# Side-chain swaps in a nanobody against a HicA family toxin

The nanobody covers a mixed surface on a bacterial HicA family toxin from a type II toxin-antitoxin system. A loop bearing proline and tyrosine joins nonpolar side chains from a helix and a strand, with charged residues around them. All statements about binding are drawn from computed structures, and neither structures nor outcomes are measured.

Target sequence: MPPRLPRDISGEDFVRLLRPYGFRLVRQHGSHIRLTAVIDGVERHVTVPRHSGLRVGTLSSIVQQVAGYLGVERDALIDELIG

Starting nanobody: DVQLVESGGGLVQAGGSLRVSCAASGRTSDVNGMGWFRQAPGKEREFVAAIILDIGKTYYADSVKGRFTISRDSAKNTVYLQMNSLKPEDTAVYYCAALKLALRSRFYKAEKYDYWGQGTQVTVSS

Predicted structure:
């Protein structure tokens, strides 16, 4: 069974879950937070909506993007984030 | 750059306990994970334990699980390895290492660690 993404996590709380992978806030612009990390020498960006409850579809899309940057499967990353 | 300095190694009898420490200095804001590896003479360096500094989540090699505990100080610049129920097989040089990218798949792989200490000798006599 694939691991399940959290419900009602805020954008700010989700940003904290990405911190161990080197993502840091570069800019906060209106309703979005832009994060940047250097992964294996390459600068990577992700944008996270800032509001209090991210929809699962939005969260899933961001997780897929980050998993791609990290070179891991989406489900493996979800398990790391929530486990 | 990040510098790692281990301390606390020594000689201990089998069944005994020892605590080793690793102090990180320099650009420590770039460090998101820290771990311990060990190398016995004639063997390859092997993973012992790791911690994600921000959240405190820990990982252990099966050979030390239940006997060793990795922890960090409140400033998150020093990690400790409490080693209980020591066996002669635990004899090794213990190395502290640090990761910029604290991804679970990287904790077990020495070649993925960005910074290394010089090591501290732990000798367990029978």
């Amino acid at each position: 069974m694939p691991p399940r993404l959290p419900r009602d996590i805020s954008g700010e709380d989700f940003v904290r879950l990405l911190r161990p992978y080197g993502f840091r806030l570069v800019r906060q612009h209106g309703s979005h937070i832009r994060l940047t990390a250097v992964i294996d020498g390459v600068e990577r960006h992700v944008t996270v909506p800032r509001h209090s409850g991210l929809r699962v579809g939005t969260l899933s899309s961001i997780v897929q993007q980050v998993a791609g940057y990290l070179g891991v499967e989406r489900d493996a990353l979800i398990d790391e984030l929530i486990g | 750059d990040v510098q790692l300095v281990e301390s606390g190694g020594g000689l201990v009898q089998a069944g005994g306990s020892l605590r080793v420490s690793c102090a990180a200095s320099g650009r420590t804001s770039d460090v998101n994970g820290m771990g311990w590896f060990r190398q016995a003479p004639g063997k390859e360096r092997e993973f012992v334990a790791a911690i994600i500094l921000d959240i405190g989540k820990t990982y252990y090699a099966d050979s030390v699980k239940g006997r060793f505990t990795i922890s960090r100080d409140s400033a998150k610049n020093t990690v400790y390895l409490q080693m209980n129920s020591l066996k002669p097989e635990d004899t090794a040089v213990y190395y502290c290492a640090a990761l910029k990218l604290a991804l679970r798949s990287r904790f077990y792989k020495a070649e993925k660690y960005d910074y290394w200490g010089q090591g501290t000798q732990v000798t367990v006599s029978s």

Numbering is sequential along each chain and follows no antibody scheme. Binder N32, I52 and A102 gather around target P20, while binder L101 and L103 lie against target Y21 and L70. Polar contacts link binder S29 and N32 to target R24, binder K57 to target G83, binder R104 to target D79 and E80, and binder R106 to target D40.

Every swap is in the binder. Each variant is made from, and compared with, the best design so far, called the template.

## 1. R106→K

Binder R106, in CDR3, forms a salt bridge with target D40. With lysine there, predicted binding is much weaker, and the nanobody cannot be placed reliably. Lysine keeps the charge, so arginine's reach or its forked hydrogen-bonding group probably matters.

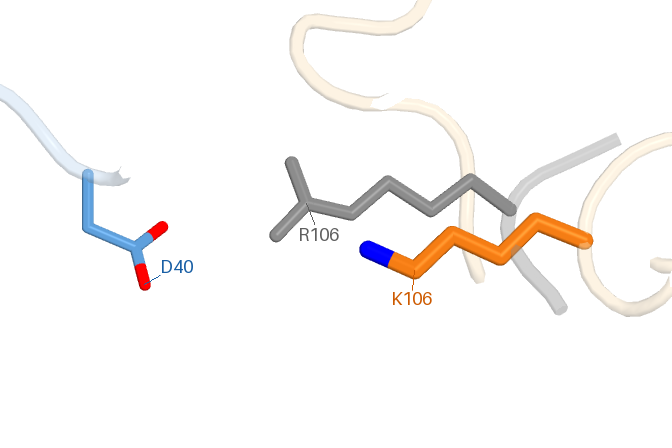
R106→K beside target D40, with the old side chain in gray, the new one in orange and target residues in blue. In every panel, a dashed line is a polar contact in that particular model; the description keeps to bonds found in a majority of the models.

## 2. N32→H/D54→E

Binder N32 (CDR1) rests on target P20 and hydrogen-bonds to R24, while binder D54 (CDR2) grazes target R19. The variant ranks about level with the template and is not kept. H32 retains the P20 contact without the hydrogen bond, and E54 only brushes target R19 and P20. That bond may be dispensable, unless the swaps offset each other.

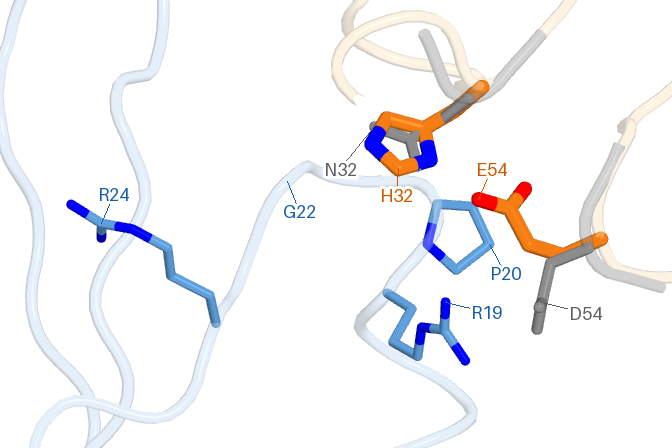
N32→H/D54→E with target R19, P20, G22 and R24.

## 3. R106→S

Serine replaces the arginine that pairs with target D40. The variant ranks far lower and has no dependable binding mode. A short, neutral side chain presumably cannot reach the carboxylate.

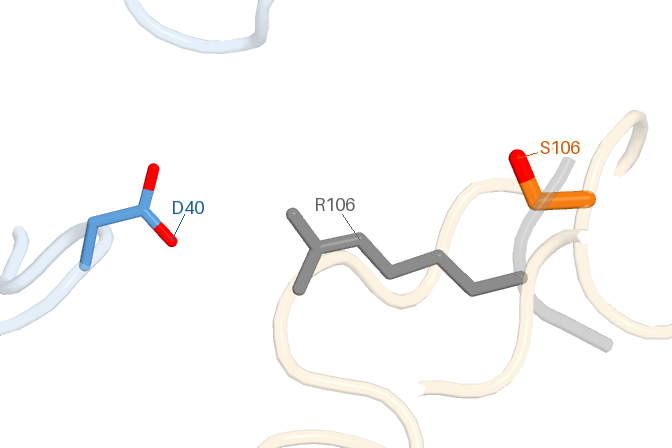
R106→S near target D40.

## 4. L101→M

Binder L101, in CDR3, lies against target Y21 and L70. Methionine is computed to be unfavorable, although it keeps both contacts and adds target I39. The contacts do not explain the loss, which may reflect the cost of ordering a more flexible chain.

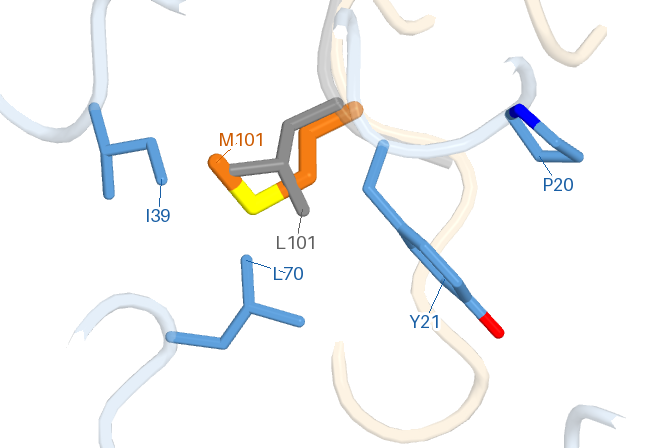
L101→M among target P20, Y21, I39 and L70.

## 5. L103→R

Arginine replaces the other CDR3 leucine that meets target Y21 and L70. The modelled interaction gets much weaker, and no trustworthy complex emerges. Burying a charge against this nonpolar patch is the likely penalty.

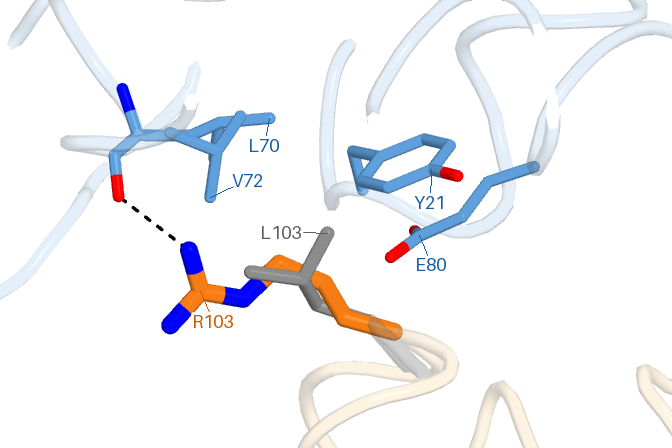
L103→R with target Y21, L70, V72 and E80.

## 6. D54→T/R106→I

These swaps alter the aspartate that skims target R19 and the arginine that bridges to target D40. Predicted binding is far weaker, with the nanobody's position unresolved. Losing the arginine could suffice, given variants 1 and 3, and the effect of threonine cannot be separated.

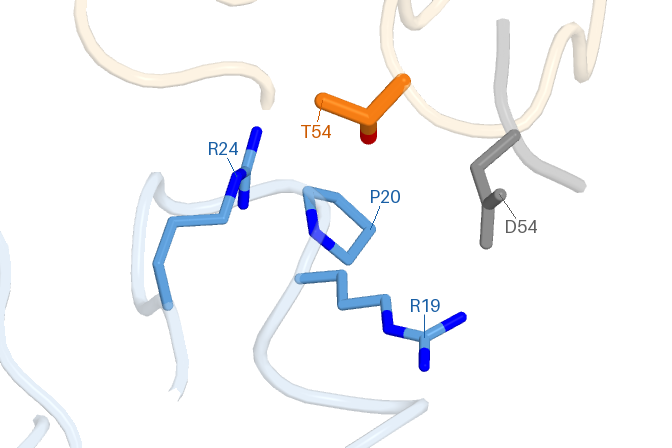
The D54→T swap with target R19, P20 and R24.

## 7. A102→E

Binder A102, in CDR3, sits against target P20, and their backbones share a hydrogen bond. The glutamate variant ranks much lower and yields no credible arrangement. So close an approach probably leaves little room for a larger, charged side chain.

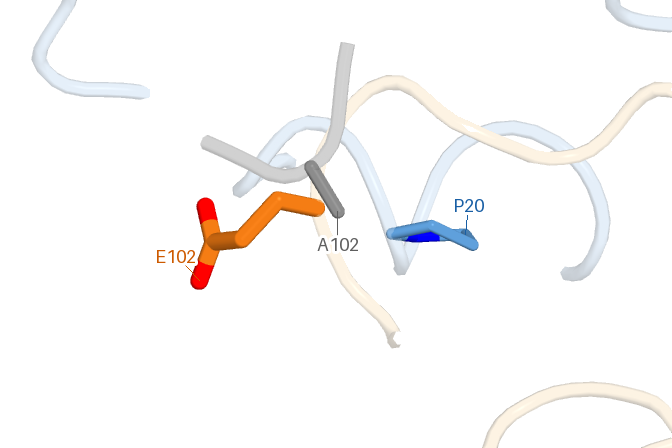
A102→E beside target P20.

## 8. N32→T

Threonine takes the place of the asparagine touching target P20 and R24. The swap is computed to be strongly unfavorable, leaving the complex uncertain. Since histidine is tolerated in variant 2 without the R24 hydrogen bond, threonine's branching next to the backbone is a plausible cause.

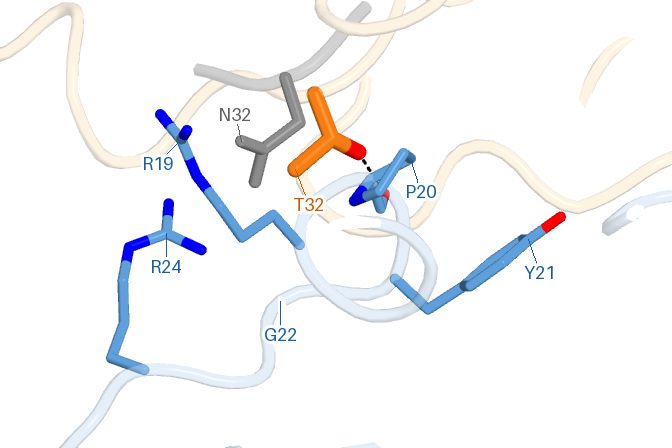
N32→T with target R19, P20, Y21, G22 and R24.

## 9. S29→Y/I52→V

Binder S29 (CDR1) hydrogen-bonds through its backbone to target R24, and binder I52 (CDR2) contacts target P20. Predicted binding is stronger, and this variant becomes the template. Y29 keeps the backbone bond, lies against R24 and gains a further hydrogen bond to it, while V52 still meets P20. Aromatic rings pair well with arginine, which suggests a reason, but neither swap is tested alone.

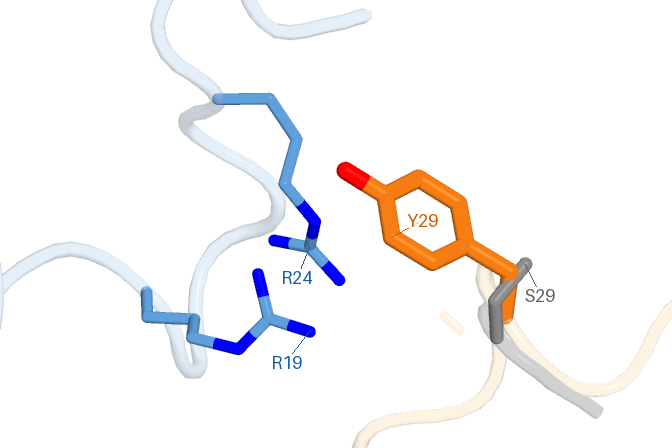
The S29→Y swap with target R19 and R24.

## 10. L103→V

Valine shortens the leucine resting on target Y21 and L70. The variant ranks lower than the new template. V103 still touches both residues, but binder L101 loses target L70, and binder D54 settles against target R19. The smaller side chain may change how CDR3 sits on the patch.

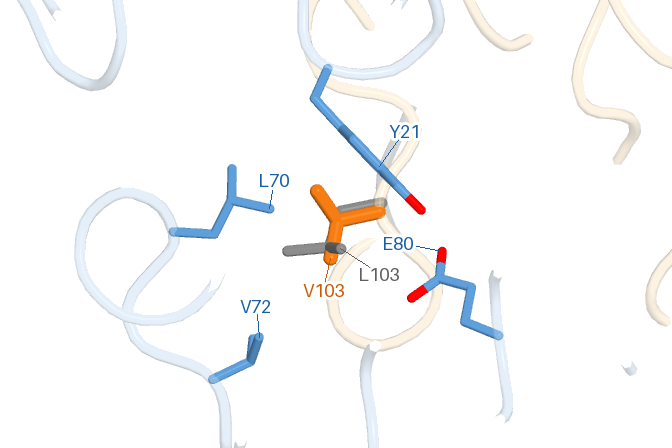
L103→V with target Y21, L70, V72 and E80.

## 11. N32→W/L101→Y

Aromatic residues replace the asparagine at target P20 and R24 and the leucine at target Y21 and L70. The modelled interaction gets far weaker, with no reliable placement. Either ring could crowd the interface, and the pair does not reveal which.

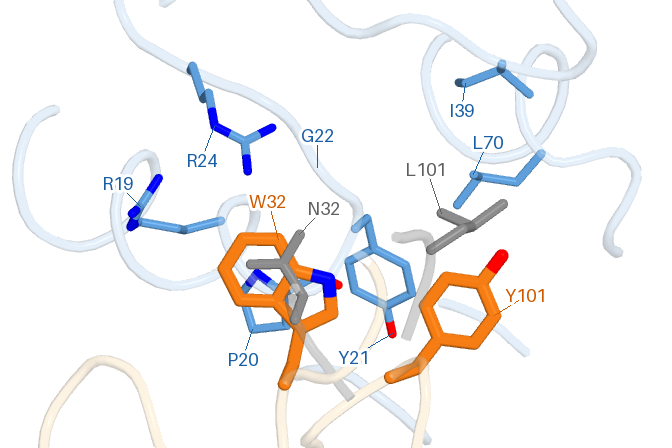
N32→W/L101→Y with target R19 to G22, R24, I39 and L70.

## 12. N32→V

Binder N32, the neighbor of target P20 and R24, becomes valine. This variant ranks much lower, and its binding geometry is unsettled. Valine resembles threonine in shape, supporting the idea that a branch near the backbone fits poorly here.

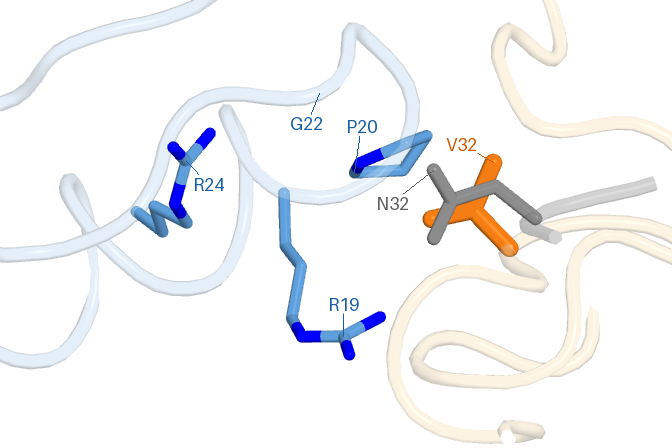
N32→V with target R19, P20, G22 and R24.

## 13. R106→A

Alanine trims the partner of target D40 to a methyl group. Predicted binding is much weaker, and no convincing complex forms in the prediction. Removal of the salt bridge is the simplest explanation.

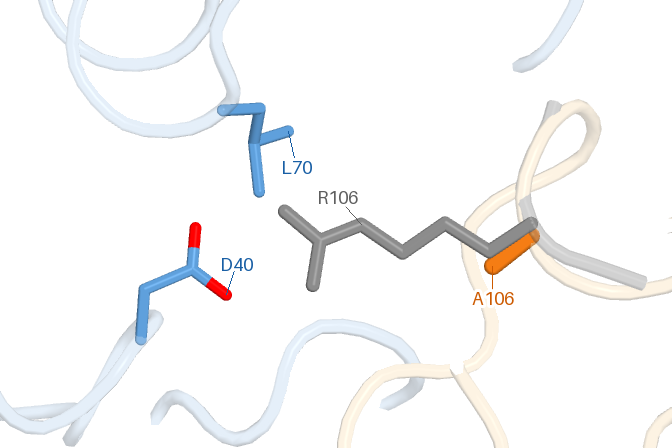
R106→A with target D40 and L70, the variant overlaid on the earlier design's pose.

## 14. N32→R

Arginine is introduced where asparagine contacts target P20 and R24. The swap is computed to be unfavorable, and the nanobody shifts so that R32 meets target Y21 and G22. Binder Y29 leaves target R24 for V38, and binder L101 loses target Y21. Binder I55 reaches target P20, and binder K100 forms a salt bridge with target D40, apparently without making up the losses. Arginine's length, or repulsion from R24, may drive the move.

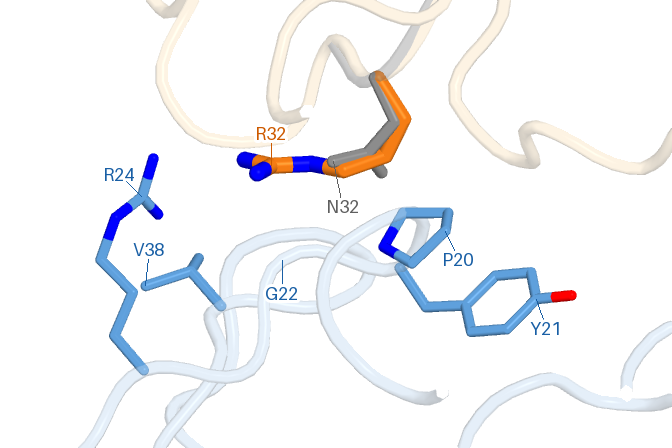
N32→R with target P20, Y21, G22, R24 and V38, the old binder overlaid on the new pose.

## 15. F107→L

Leucine replaces binder F107, a CDR3 residue with no lasting contact with the target. The variant ranks higher and becomes the template. L107 makes no persistent contact either, so the interface does not explain the gain. An effect on the loop's shape beside R106 is possible.

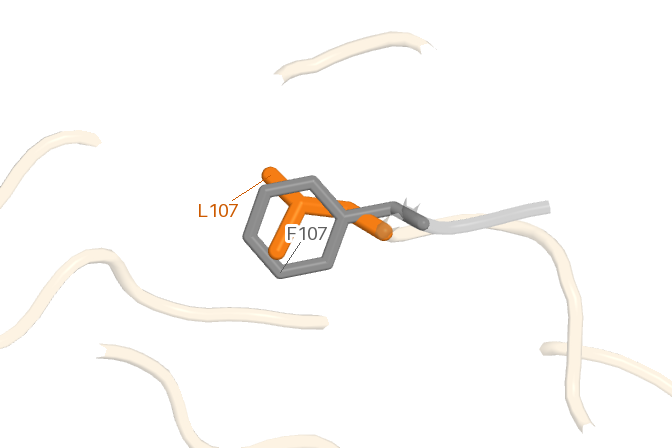
F107→L, with no target residue close enough to be drawn.

## 16. R104→N

Binder R104, in CDR3, forms a salt bridge with target D79, lies along E80 and hydrogen-bonds to E80 through its own backbone. With asparagine, the modelled interaction gets much weaker and the docking is uncertain. A short, neutral residue probably loses both the packing and the attraction to this acidic stretch.

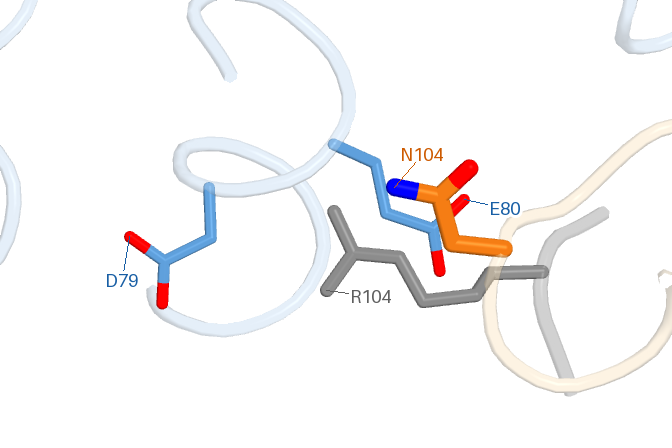
R104→N beside target D79 and E80.

## 17. K100→M/R106→N

In CDR3, binder K100 lightly brushes target P20 and G22, and binder R106 pairs with target D40. Together the swaps are computed to be highly unfavorable. M100 only grazes P20, and N106 holds no stable contact. The missing salt bridge is a likely contributor, though methionine's share is unknown.

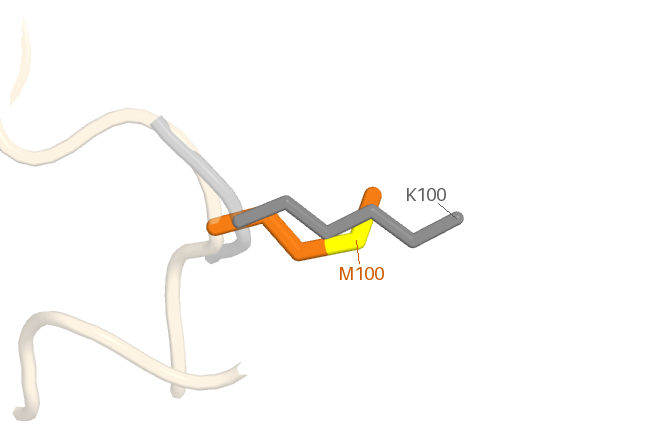
The K100→M swap, with no target residue near enough to be shown.

## 18. L101→I

Binder L101, against target Y21 and L70, is exchanged for its isomer. Predicted binding is stronger, and the swap is carried forward. I101 keeps Y21 and trades L70 for target I39, while binder R104 loses its salt bridge to target D79. Methionine also reaches I39 yet ranks lower, so the benefit may come from isoleucine's compact, less flexible shape.

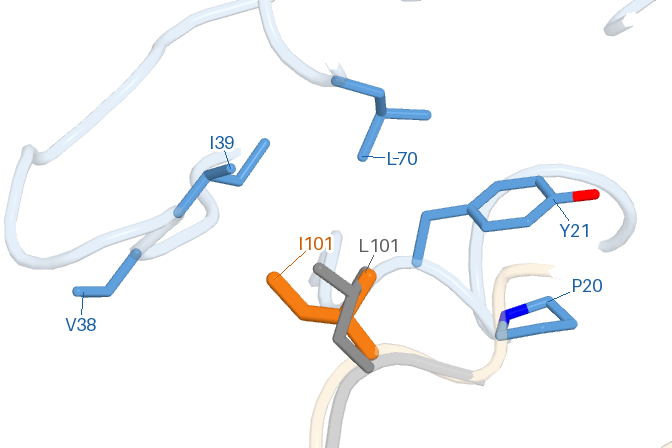
L101→I among target P20, Y21, V38, I39 and L70.

## 19. R106→L

Leucine replaces the arginine paired with target D40. The variant ranks lower, and the template stands. L106 has no sustained target contact, while binder D54 comes to rest on target R19. Loss of the salt bridge again fits. The drop is milder than for other swaps here, which could reflect either leucine or the changed template.

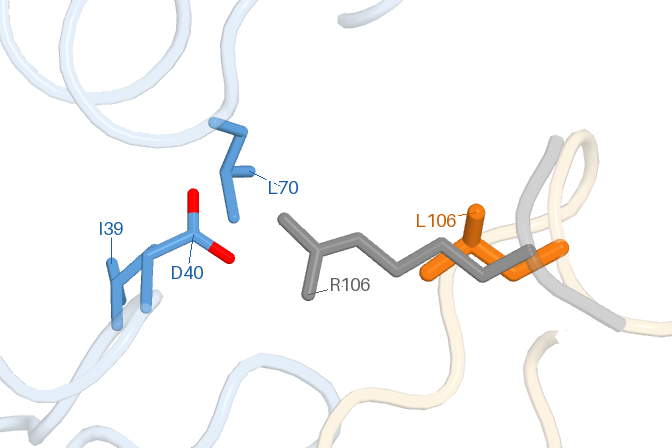
R106→L with target I39, D40 and L70.

## The resulting design and what the target favors

The best design is variant 18, which carries S29→Y/I52→V/L101→I/F107→L. It ranks far higher than the starting nanobody, and its interface is predicted with confidence.

Final sequence: DVQLVESGGGLVQAGGSLRVSCAASGRTYDVNGMGWFRQAPGKEREFVAAIVLDIGKTYYADSVKGRFTISRDSAKNTVYLQMNSLKPEDTAVYYCAALKIALRSRLYKAEKYDYWGQGTQVTVSS

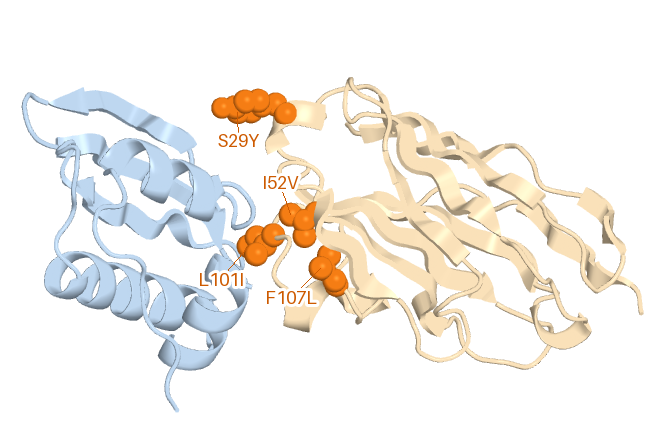
The whole final complex, with the target in pale blue, the binder in pale orange and side chains that differ from the start as orange spheres.

The predictions favor a close fit around target P20 and Y21. Binder A102 supplies a small side chain and a backbone hydrogen bond at P20, flanked by binder V52 and N32. Medium-sized aliphatic residues suit the patch formed by target Y21, I39 and L70, with isoleucine preferred at binder position 101 and leucine at 103.

Around this center, the predictions favor arginine at binder position 106 for target D40, where even lysine is no substitute. They also favor arginine at 104 along target E80, although its salt bridge to D79 appears dispensable. Binder Y29, favored together with V52, lies against target R24, and binder K57 keeps its untested hydrogen bond to the backbone of target G83. Leucine is preferred to phenylalanine at binder position 107 for reasons the contacts do not show.

The computed results argue against glutamate at binder position 102, arginine or valine at 103, methionine at 101, and threonine, valine or arginine at 32. They also disfavor placing large aromatic residues at 32 and 101 together. An added contact does not by itself strengthen predicted binding, and side-chain shape appears to matter as much as chemical class on this surface.